Antibody Fv design against a bacterial 8-oxo-dGTP diphosphatase

How can an antibody grip a surface that mixes charged side chains with exposed hydrophobic ones? Covering the hydrophobic groups is generally rewarding, but each charge removed from water needs a partner in return. This is the problem posed by a site on 8-oxo-dGTP diphosphatase from Bacillota, where lysine and arginine lie near tryptophan and leucine.

The target sequence, possibly one domain of the enzyme: MNAAERTVAAVKGVIVNEGKILMVQRSAQDETGAGSWECPGGKIDFGEELEAALVREIREETGITVQVENILYASSFQTDPSRQVVLLTYLCRTQEQDVTLSPEHAHYLWASKEQAKRKMPAAILEDFEKHGVFELREWENE

The starting Fv: VH: QVQLVQSGAELKKPGASVKLSCKASGYTFTEHHISWVKQATGQGLEWIGEINPQSGYTYYNEKFKGRATLTADKSTSTAYMELRSLRSEDSAVYFCAREDGTFWLDIWGTGTTVTVSS VL: DIQMTQSPSSLSASVGDRVTITCKASDHINNLLAWYQQKPGQAPRLLISGASTRATGVPSRFSGSGTGKDYTLTISSLQPEDFATYYCQQDGGDTITFGGGTKVEIK

Predicted complex (target, then binder):
């Protein structure tokens, strides 16, 4: 018998500040997606509310505090034959730019739209395009 | 083993076009961007642009925009660079290189020499 | 575009020497910098990524350091196979740019 199939929930933040979004690079030591650029976030603890989990994960990973605005999209993918992730992606805002990464990430970047398009893995890029993330008014520096 | 095999040397006249190929093997072609880099004789390295083979999105150095076209064929795991309106200063070795998941050029082709002369 | 100023443009050294090469970026690049080695007639080879991480198979005598705009490649004890040209490369801006190169020659 194969291991029990599992579905887990995760939250990610598209964190905007001054026309840029925060991207983080997974550590080379990571078991999955080593070296990939992504939005900050992580798995939800049992009993935890979605937005609270997102604020907690972003603080743990980046040291910044965000305001969660609204959901942008949901998606799903498998990390292996027995594990599926349901991902909820939120728009977030912050006035904090000074990032302190946890050990699970090697680098960060406040990315322009062009930098984000160049650095994102194809799957995330496809999701951003499909759901109009690159069309958000927040890319405009106001 | 991971390899990028580039097409053979090209001799062209000014005003012509050239299309160079870069065939990938030993890895999943669509999981890595391909960059193209120019090196004129005795000169440094100059980035031309890159392509995401999965999406077909391309990004160019402004200096080459309008003259260079990057494409990829998923079915043959081959990236291409076409350079139009050739000039003598386009005489160079042209490398293709794979970006790893960290966007560093971890695997390079052996280069294709392009000579533009009257 | 972020310009990379690499120095020196060339140097002469003996086997066993400590060699230091610098790259200065025209703007902050958040440690998004790589170093490459290139021998005549060959393609470049990745040495260092992320300013300080050695690529697979690169000897420990190669090290990278720096932050912000100022980055350094150090070869702690030069070997015969290390005579080559070295380039830095940034990806902290909208486009990739390289330094002008440093040719390391035998004295």
């Amino acid at each position: 018998m194969n291991a029990a199939e599992r579905t887990v929930a995760a939250v990610k933040g598209v964190i905007v500040n001054e026309g840029k979004i925060l991207m983080v690079q997974r550590s080379a030591q990571d078991e999955t997606g080593a070296g990939s650029w992504e939005c900050p976030g992580g798995k939800i603890d049992f009993g935890e509310e979605l937005e609270a989990a997102l604020v907690r994960e972003i603080r743990e990973e980046t040291g910044i505090t965000v305001q969660v605005e609204n959901i942008l999209y949901a998606s799903s993918f498998q990390t292996d034959p027995s594990r599926q992730v349901v991902l909820l992606t939120y728009l977030c805002r912050t006035q904090e730019q000074d990032v302190t990464l946890s050990p699970e990430h090697a680098h960060y970047l406040w990315a322009s739209k062009e930098q984000a398009k160049r650095k994102m893995p194809a799957a995330i890029l496809e999701d951003f395009e499909k759901h109009g993330v690159f069309e958000l008014r927040e890319w405009e520096n106001e | 083993q991971v390899q990028l095999v580039q097409s053979g040397a090209e001799l062209k006249k000014p005003g012509a076009s050239v299309k160079l190929s870069c065939k990938a093997s030993g890895y999943t072609f669509t999981e890595h961007h391909i960059s193209w880099v120019k090196q004129a004789t005795g000169q440094g390295l100059e980035w031309i642009g890159e392509i995401n083979p999965q999406s077909g999105y391309t990004y160019y150095n402004e200096k080459f925009k309008g003259r260079a076209t990057l494409t990829a064929d998923k079915s043959t795991s081959t990236a291409y660079m076409e350079l139009r309106s050739l000039r003598s200063e386009d005489s160079a070795v042209y490398f293709c290189a794979r970006e790893d998941g960290t966007f560093w050029l971890d695997i390079w082709g052996t280069g294709t020499t392009v000579t533009v002369s009257s | 575009d972020i310009q990379m100023t690499q120095s020196p443009s060339s140097l002469s050294a003996s086997v066993g020497d400590r060699v230091t090469i610098t790259c200065k970026a025209s703007d902050h690049i958040n440690n998004l910098l790589a170093w490459y080695q290139q021998k005549p007639g060959q393609a470049p080879r990745l040495l260092i990524s992320g300013a300080s991480t050695r690529a697979t198979g690169v000897p420990s005598r190669f090290s990278g350091s720096g932050t912000g705009k100022d980055y350094t490649l150090t070869i702690s004890s030069l070997q015969p196979e290390d005579f080559a040209t070295y380039y830095c490369q940034q990806d902290g801006g909208d486009t990739i740019t390289f330094g002008g190169g440093t040719k390391v020659e035998i004295k």

All structures and effects on binding here are a prediction model's estimates, and none has been measured. Numbering runs sequentially along each chain. Binder residues are marked VH or VL, and unmarked residues belong to the target. Each variant is compared with the parent, the best design up to that point.

1. What follows from VL N31→Y + D94→S, in CDR-L1 and CDR-L3? Result: The variant is predicted to bind far worse. In the parent, VL N31 only grazes H107, while VL D94 hydrogen-bonds to S112 and makes a backbone hydrogen bond with R118. The variant has no reliable bound structure, so either the added ring or the lost carboxylate could be responsible.

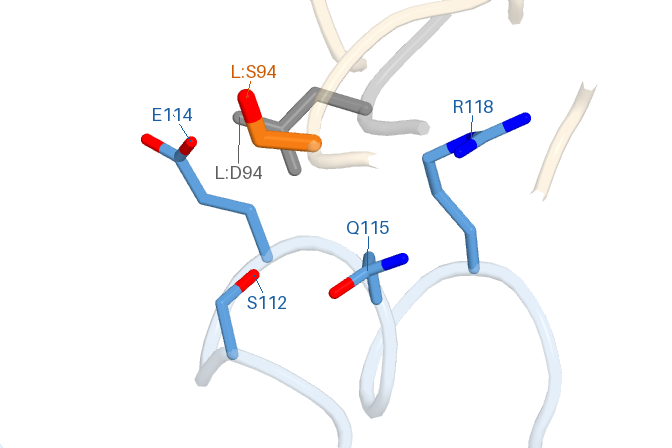
VL D94→S near target S112, Q115 and R118, with the old side chain gray, the new one orange and target residues blue. In every panel, a dashed line is a polar contact in that particular model; the text follows the consensus of the predictions, so the two can differ.

2. And if VL position 94 turns aromatic alongside a CDR-H3 change, in VH T102→Q + VL D94→Y? Result: Computed binding goes down sharply, and the Fv cannot be placed with confidence. VH T102 rests against Q25 and G35, where glutamine may be too long. Replacing VL D94 again removes the carboxylate available to S112, though its share of the loss is unknown.

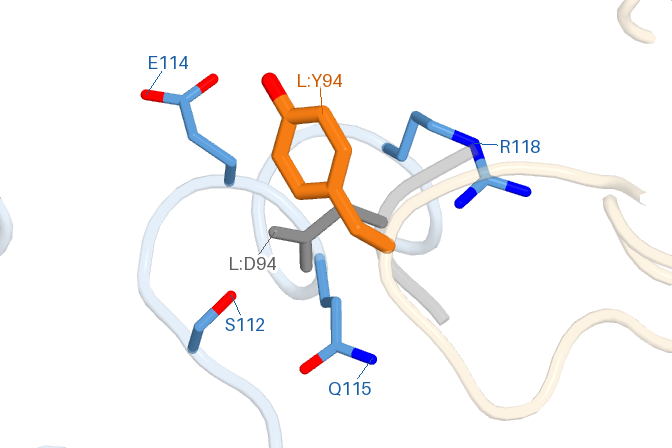
VL D94→Y beside target S112, Q115 and R118.

3. How does the light chain respond to VL L32→G + D91→N? Result: The pair is predicted to be strongly deleterious. VL L32 lies against W37, H107 and L109, and VL D91 forms salt bridges with R118 and K119. Glycine offers no side chain to bury, and asparagine keeps aspartate's shape without its charge. Either could explain why no dependable complex emerges.

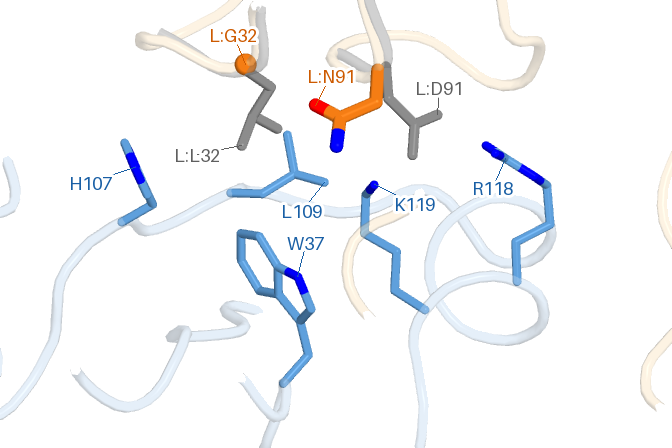
VL L32→G + D91→N laid onto the parent's pose, with target W37, L109, R118 and K119.

4. What of two larger side chains, VL N31→F + G93→R? Result: This variant ranks far worse, with its docking uncertain. VL N31 has little contact to lose, but VL G93 makes a backbone hydrogen bond with Q115. Arginine could restrict that CDR-L3 backbone, and it brings positive charge toward an already basic site.

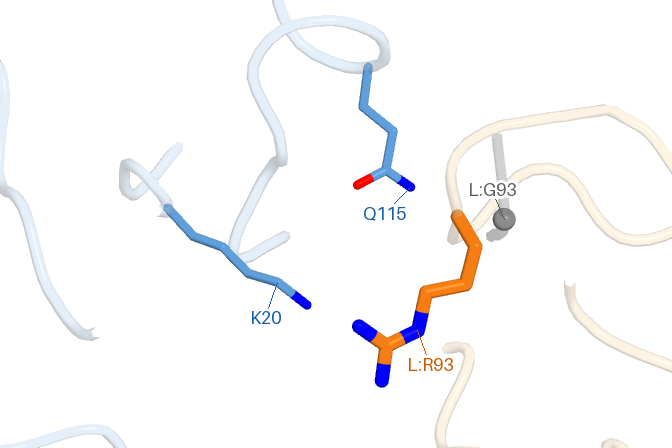
VL G93→R with target K20 and Q115.

5. What happens with the chemically modest VH T102→V + VL D91→Q? Result: It is computed to be highly unfavorable, and no trustworthy pose is found. Valine replaces threonine's hydroxyl with a methyl beside Q25 and G35. Glutamine remains polar but cannot form salt bridges with R118 and K119, a plausible cause shared with variant 3.

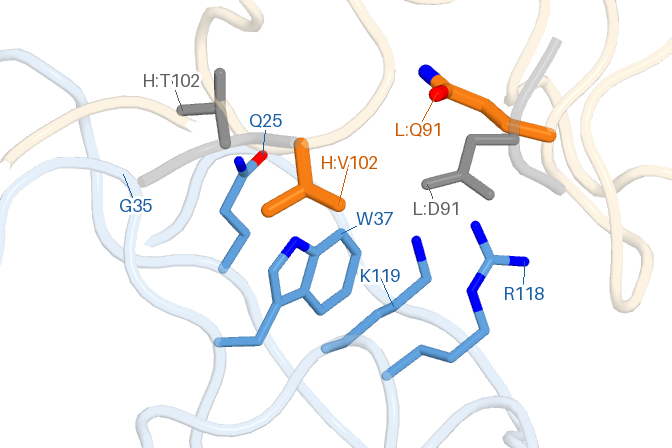
VH T102→V + VL D91→Q among target Q25, G35, R118 and K119.

6. What do new acids in CDR-H1 and CDR-H2 do, as in VH H33→D + Y59→E? Result: The Fv is predicted to bind much worse, and its placement is unresolved. VH H33 only brushes R118, whereas VH Y59 lies against K117 and R118 and hydrogen-bonds to the K117 backbone. Negative charge apparently does not make up for what these rings provide.

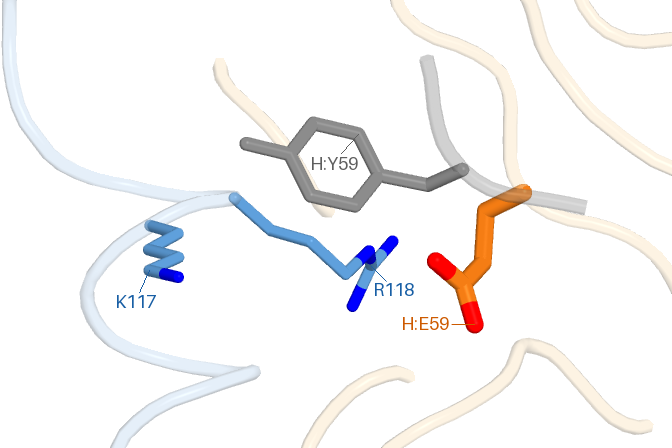
VH Y59→E next to target K117 and R118.

7. Where does VH Q54→R + T102→S leave the design? Result: The combination is predicted to be neutral, so the parent stays. VH R54, in CDR-H2, rests on A122 just as glutamine does. VH S102 trades threonine's packing on Q25 and G35 for a hydrogen bond to Q25. Both changes may be minor, or they may offset each other.

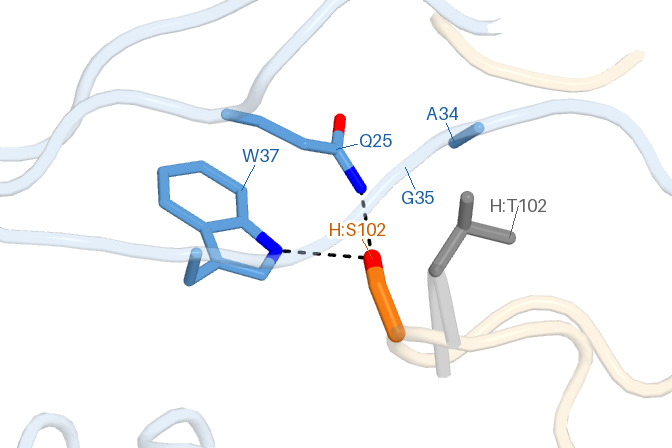
VH T102→S with target Q25, G35 and W37.

8. What is the effect of VH Y59→F + VL L32→E? Result: Computed binding goes down, and the pose becomes uncertain. Phenylalanine keeps the ring but lacks the hydroxyl needed to hydrogen-bond with the K117 backbone. Glutamate puts a charge where leucine covers W37, H107 and L109, which would probably be costly to bury.

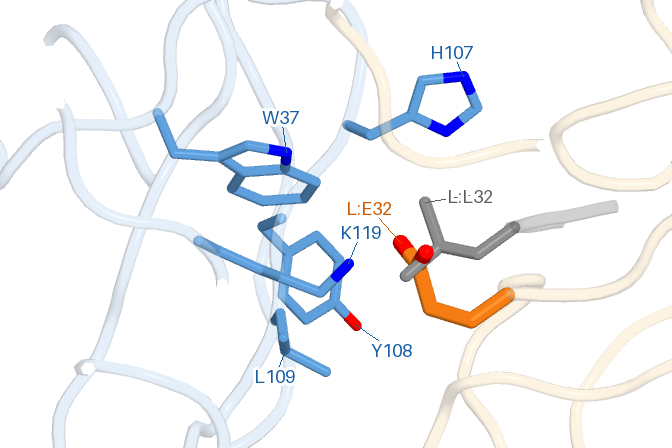
VL L32→E facing target W37, H107 and L109.

9. Suppose both CDR-H2 tyrosines change, in VH Y57→F + Y59→N? Result: The variant ranks much worse, without a credible bound arrangement. VH Y57 contacts L125 and E129 and hydrogen-bonds to E129, a bond that phenylalanine's side chain cannot make. Asparagine is probably too short to reproduce the contacts of VH Y59 with K117 and R118.

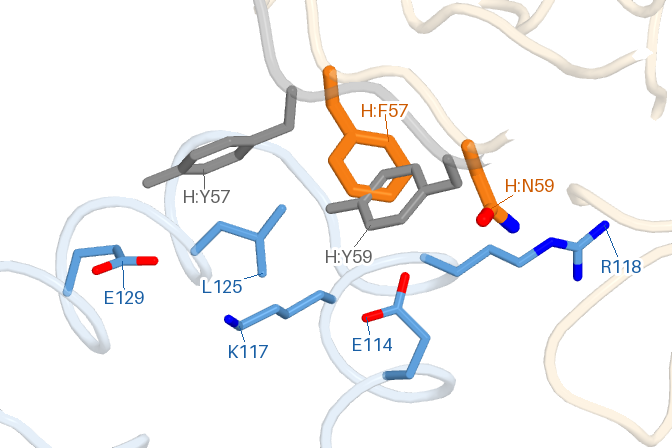
VH Y57→F + Y59→N with target K117, R118, L125 and E129.

10. What if one tyrosine goes and another arrives, in VH Y59→E + VL L32→Y? Result: The exchange is predicted to be severely deleterious, leaving no reliable complex. As in variant 6, glutamate displaces the ring that lies along K117 and R118. Tyrosine may also fit poorly in leucine's place against W37 and L109, but the two effects cannot be separated.

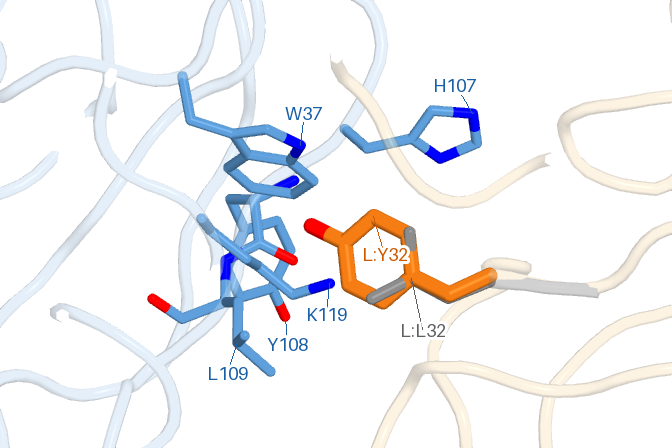
VL L32→Y laid onto the parent's pose, near target W37, H107 and L109.

11. How does serine fare with a different partner, in VH T102→S + VL I96→L? Result: This variant is predicted to bind better and becomes the parent. In place of threonine's packing, VH S102 hydrogen-bonds to Q25 and the G35 backbone. VL L96, like isoleucine, only skims R118. Elsewhere, VL N30 gains contact with Y108, VH Q54 loosens from A122, and the backbone hydrogen bonds of VL D91 with K119 and VL D94 with R118 disappear. Serine's bonds may help, but the neutral outcome of variant 7 cautions against crediting serine alone.

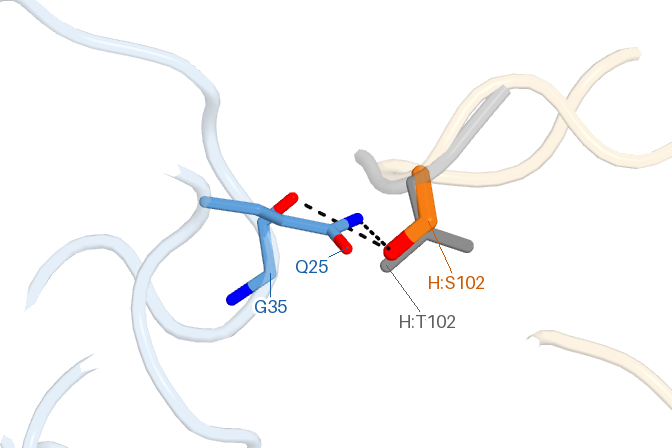
VH T102→S beside target Q25 and G35.

12. What comes of replacing two glycines, in VL G50→D + G92→T? Result: The pair is computed to be unfavorable. VL D50, in CDR-L2, turns a glancing contact with H107 into packing and a hydrogen bond. VL T92 keeps the backbone hydrogen bond with Q115 and adds contact with L109. These gains do not explain the decline; backbone strain or the cost of dehydrating aspartate might.

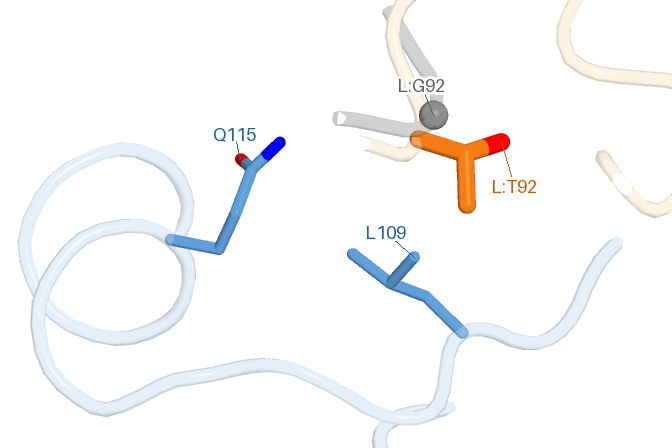
VL G92→T with target L109 and Q115.

13. What about the branched side chains of VL N31→I + D91→T? Result: Computed binding drops steeply, and the docking is again in doubt. Threonine cannot preserve the salt bridges of VL D91 with R118 and K119. That is the likelier cause, given how lightly VL N31 touches H107, although every variant altering position 31 has also fared poorly.

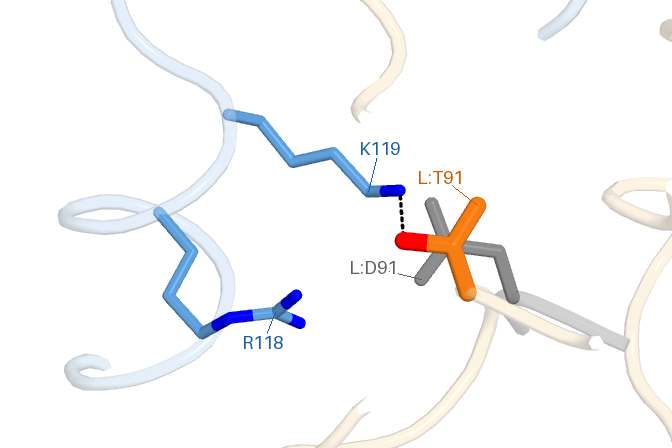
VL D91→T near target R118 and K119.

14. How does a more polar CDR-H3 perform, with VH G101→Q + F103→H? Result: The change is predicted to be strongly beneficial, and this variant becomes the parent. VH H103 gives up phenylalanine's packing on W37, stays against K119 and adds a hydrogen bond to the K119 backbone. VH Q101 lightly touches A34, G35 and S36, where glycine grazes only G35. VL D91 regains its backbone hydrogen bond with K119, while VL N30 loses its packing on Y108. Better polar pairing around K119 is a reasonable explanation, though neither substitution is tested alone.

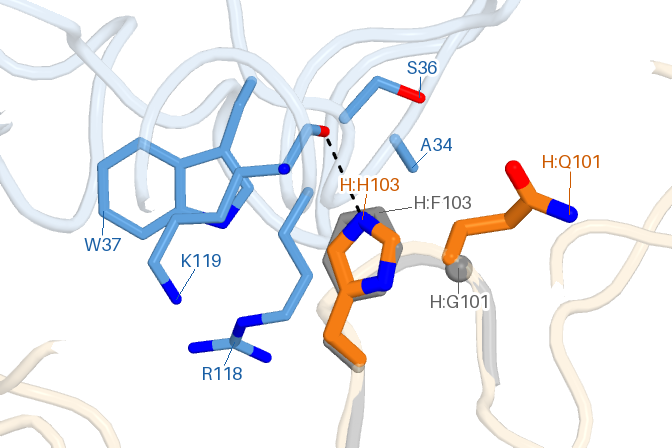
VH G101→Q + F103→H among target A34, S36, W37 and K119.

15. What does VH Y59→G + VL L96→R do to this parent? Result: The variant ranks worse. Glycine loses tyrosine's hold on K117 and R118, and VL R96 places a positive charge near R118, where repulsion is expected. The complex still forms in the model, with VH Y57 now resting on R118 and VL G93 making a backbone hydrogen bond with it, which may soften the loss.

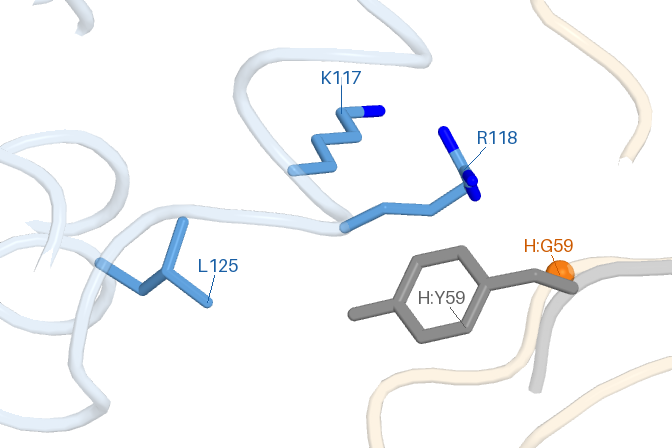
VH Y59→G with target K117, R118 and L125.

16. What follows from the neighboring CDR-H2 substitutions VH Q54→I + S55→N? Result: Computed binding goes up, and both are carried into the new parent. VH I54 only brushes A122, as glutamine does in the outgoing parent. VH N55 makes light contact with L125, whereas serine has no lasting contact with the target. Such faint contacts leave the gain largely unexplained.

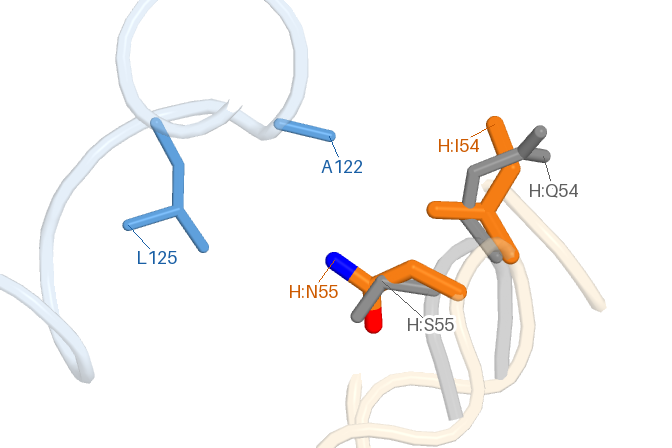
VH Q54→I + S55→N near target A122 and L125.

17. And glycine in each CDR3, with VH S102→G + VL D91→G? Result: The variant is predicted to bind far worse and yields no dependable pose. It removes the hydroxyl that bonds to Q25 and the G35 backbone, along with the carboxylate that pairs with R118 and K119. Extra loop flexibility may add to the cost.

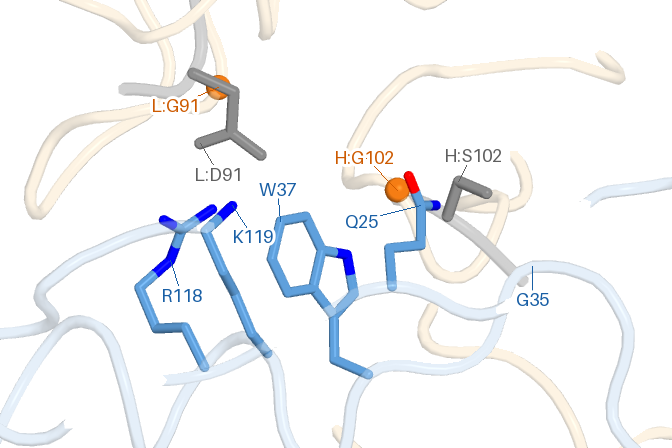
VH S102→G + VL D91→G with target Q25, G35, R118 and K119.

The best design overall is variant 16, carrying VH Q54→I + S55→N + G101→Q + T102→S + F103→H + VL I96→L. It is predicted to bind far better than the starting Fv, and its interface is modelled with confidence.

Its sequence: VH: QVQLVQSGAELKKPGASVKLSCKASGYTFTEHHISWVKQATGQGLEWIGEINPINGYTYYNEKFKGRATLTADKSTSTAYMELRSLRSEDSAVYFCAREDQSHWLDIWGTGTTVTVSS VL: DIQMTQSPSSLSASVGDRVTITCKASDHINNLLAWYQQKPGQAPRLLISGASTRATGVPSRFSGSGTGKDYTLTISSLQPEDFATYYCQQDGGDTLTFGGGTKVEIK

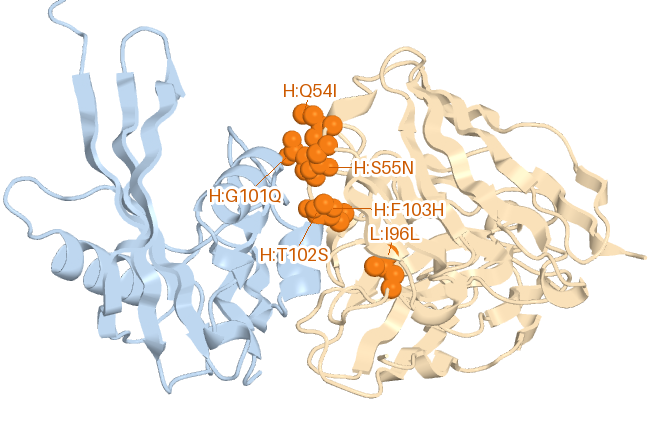
The final complex, with the target pale blue, the binder pale orange and the side chains that differ from the start as orange spheres.

What, then, does this target want? The predictions favor well-placed acids at R118 and K119. VL D91 pairs with both, and every variant replacing it ranks far worse. VH E50 also pairs with R118, and framework VH W47 lies against it, though neither is varied. Around this center, the favored design keeps tyrosines at VH 57 and 59, combining packing with hydrogen bonds to E129 and the K117 backbone, and leucine at VL 32 over W37, H107 and L109. It also retains glycines at VL 92 and 93 for backbone bonds with Q115, and aspartate at VL 94 for S112.

In CDR-H3, the predictions favor polar side chains that can reach the target's backbone: serine at VH 102 for G35 and Q25, and histidine at VH 103 for K119, accompanied by glutamine at VH 101. They disfavor positive charge near R118, acids in place of VH Y59 or VL L32, and bulky hydrophobic groups at VL 31. Because substitutions always come in pairs, each positional preference remains an inference, and added contacts alone do not guarantee better computed binding.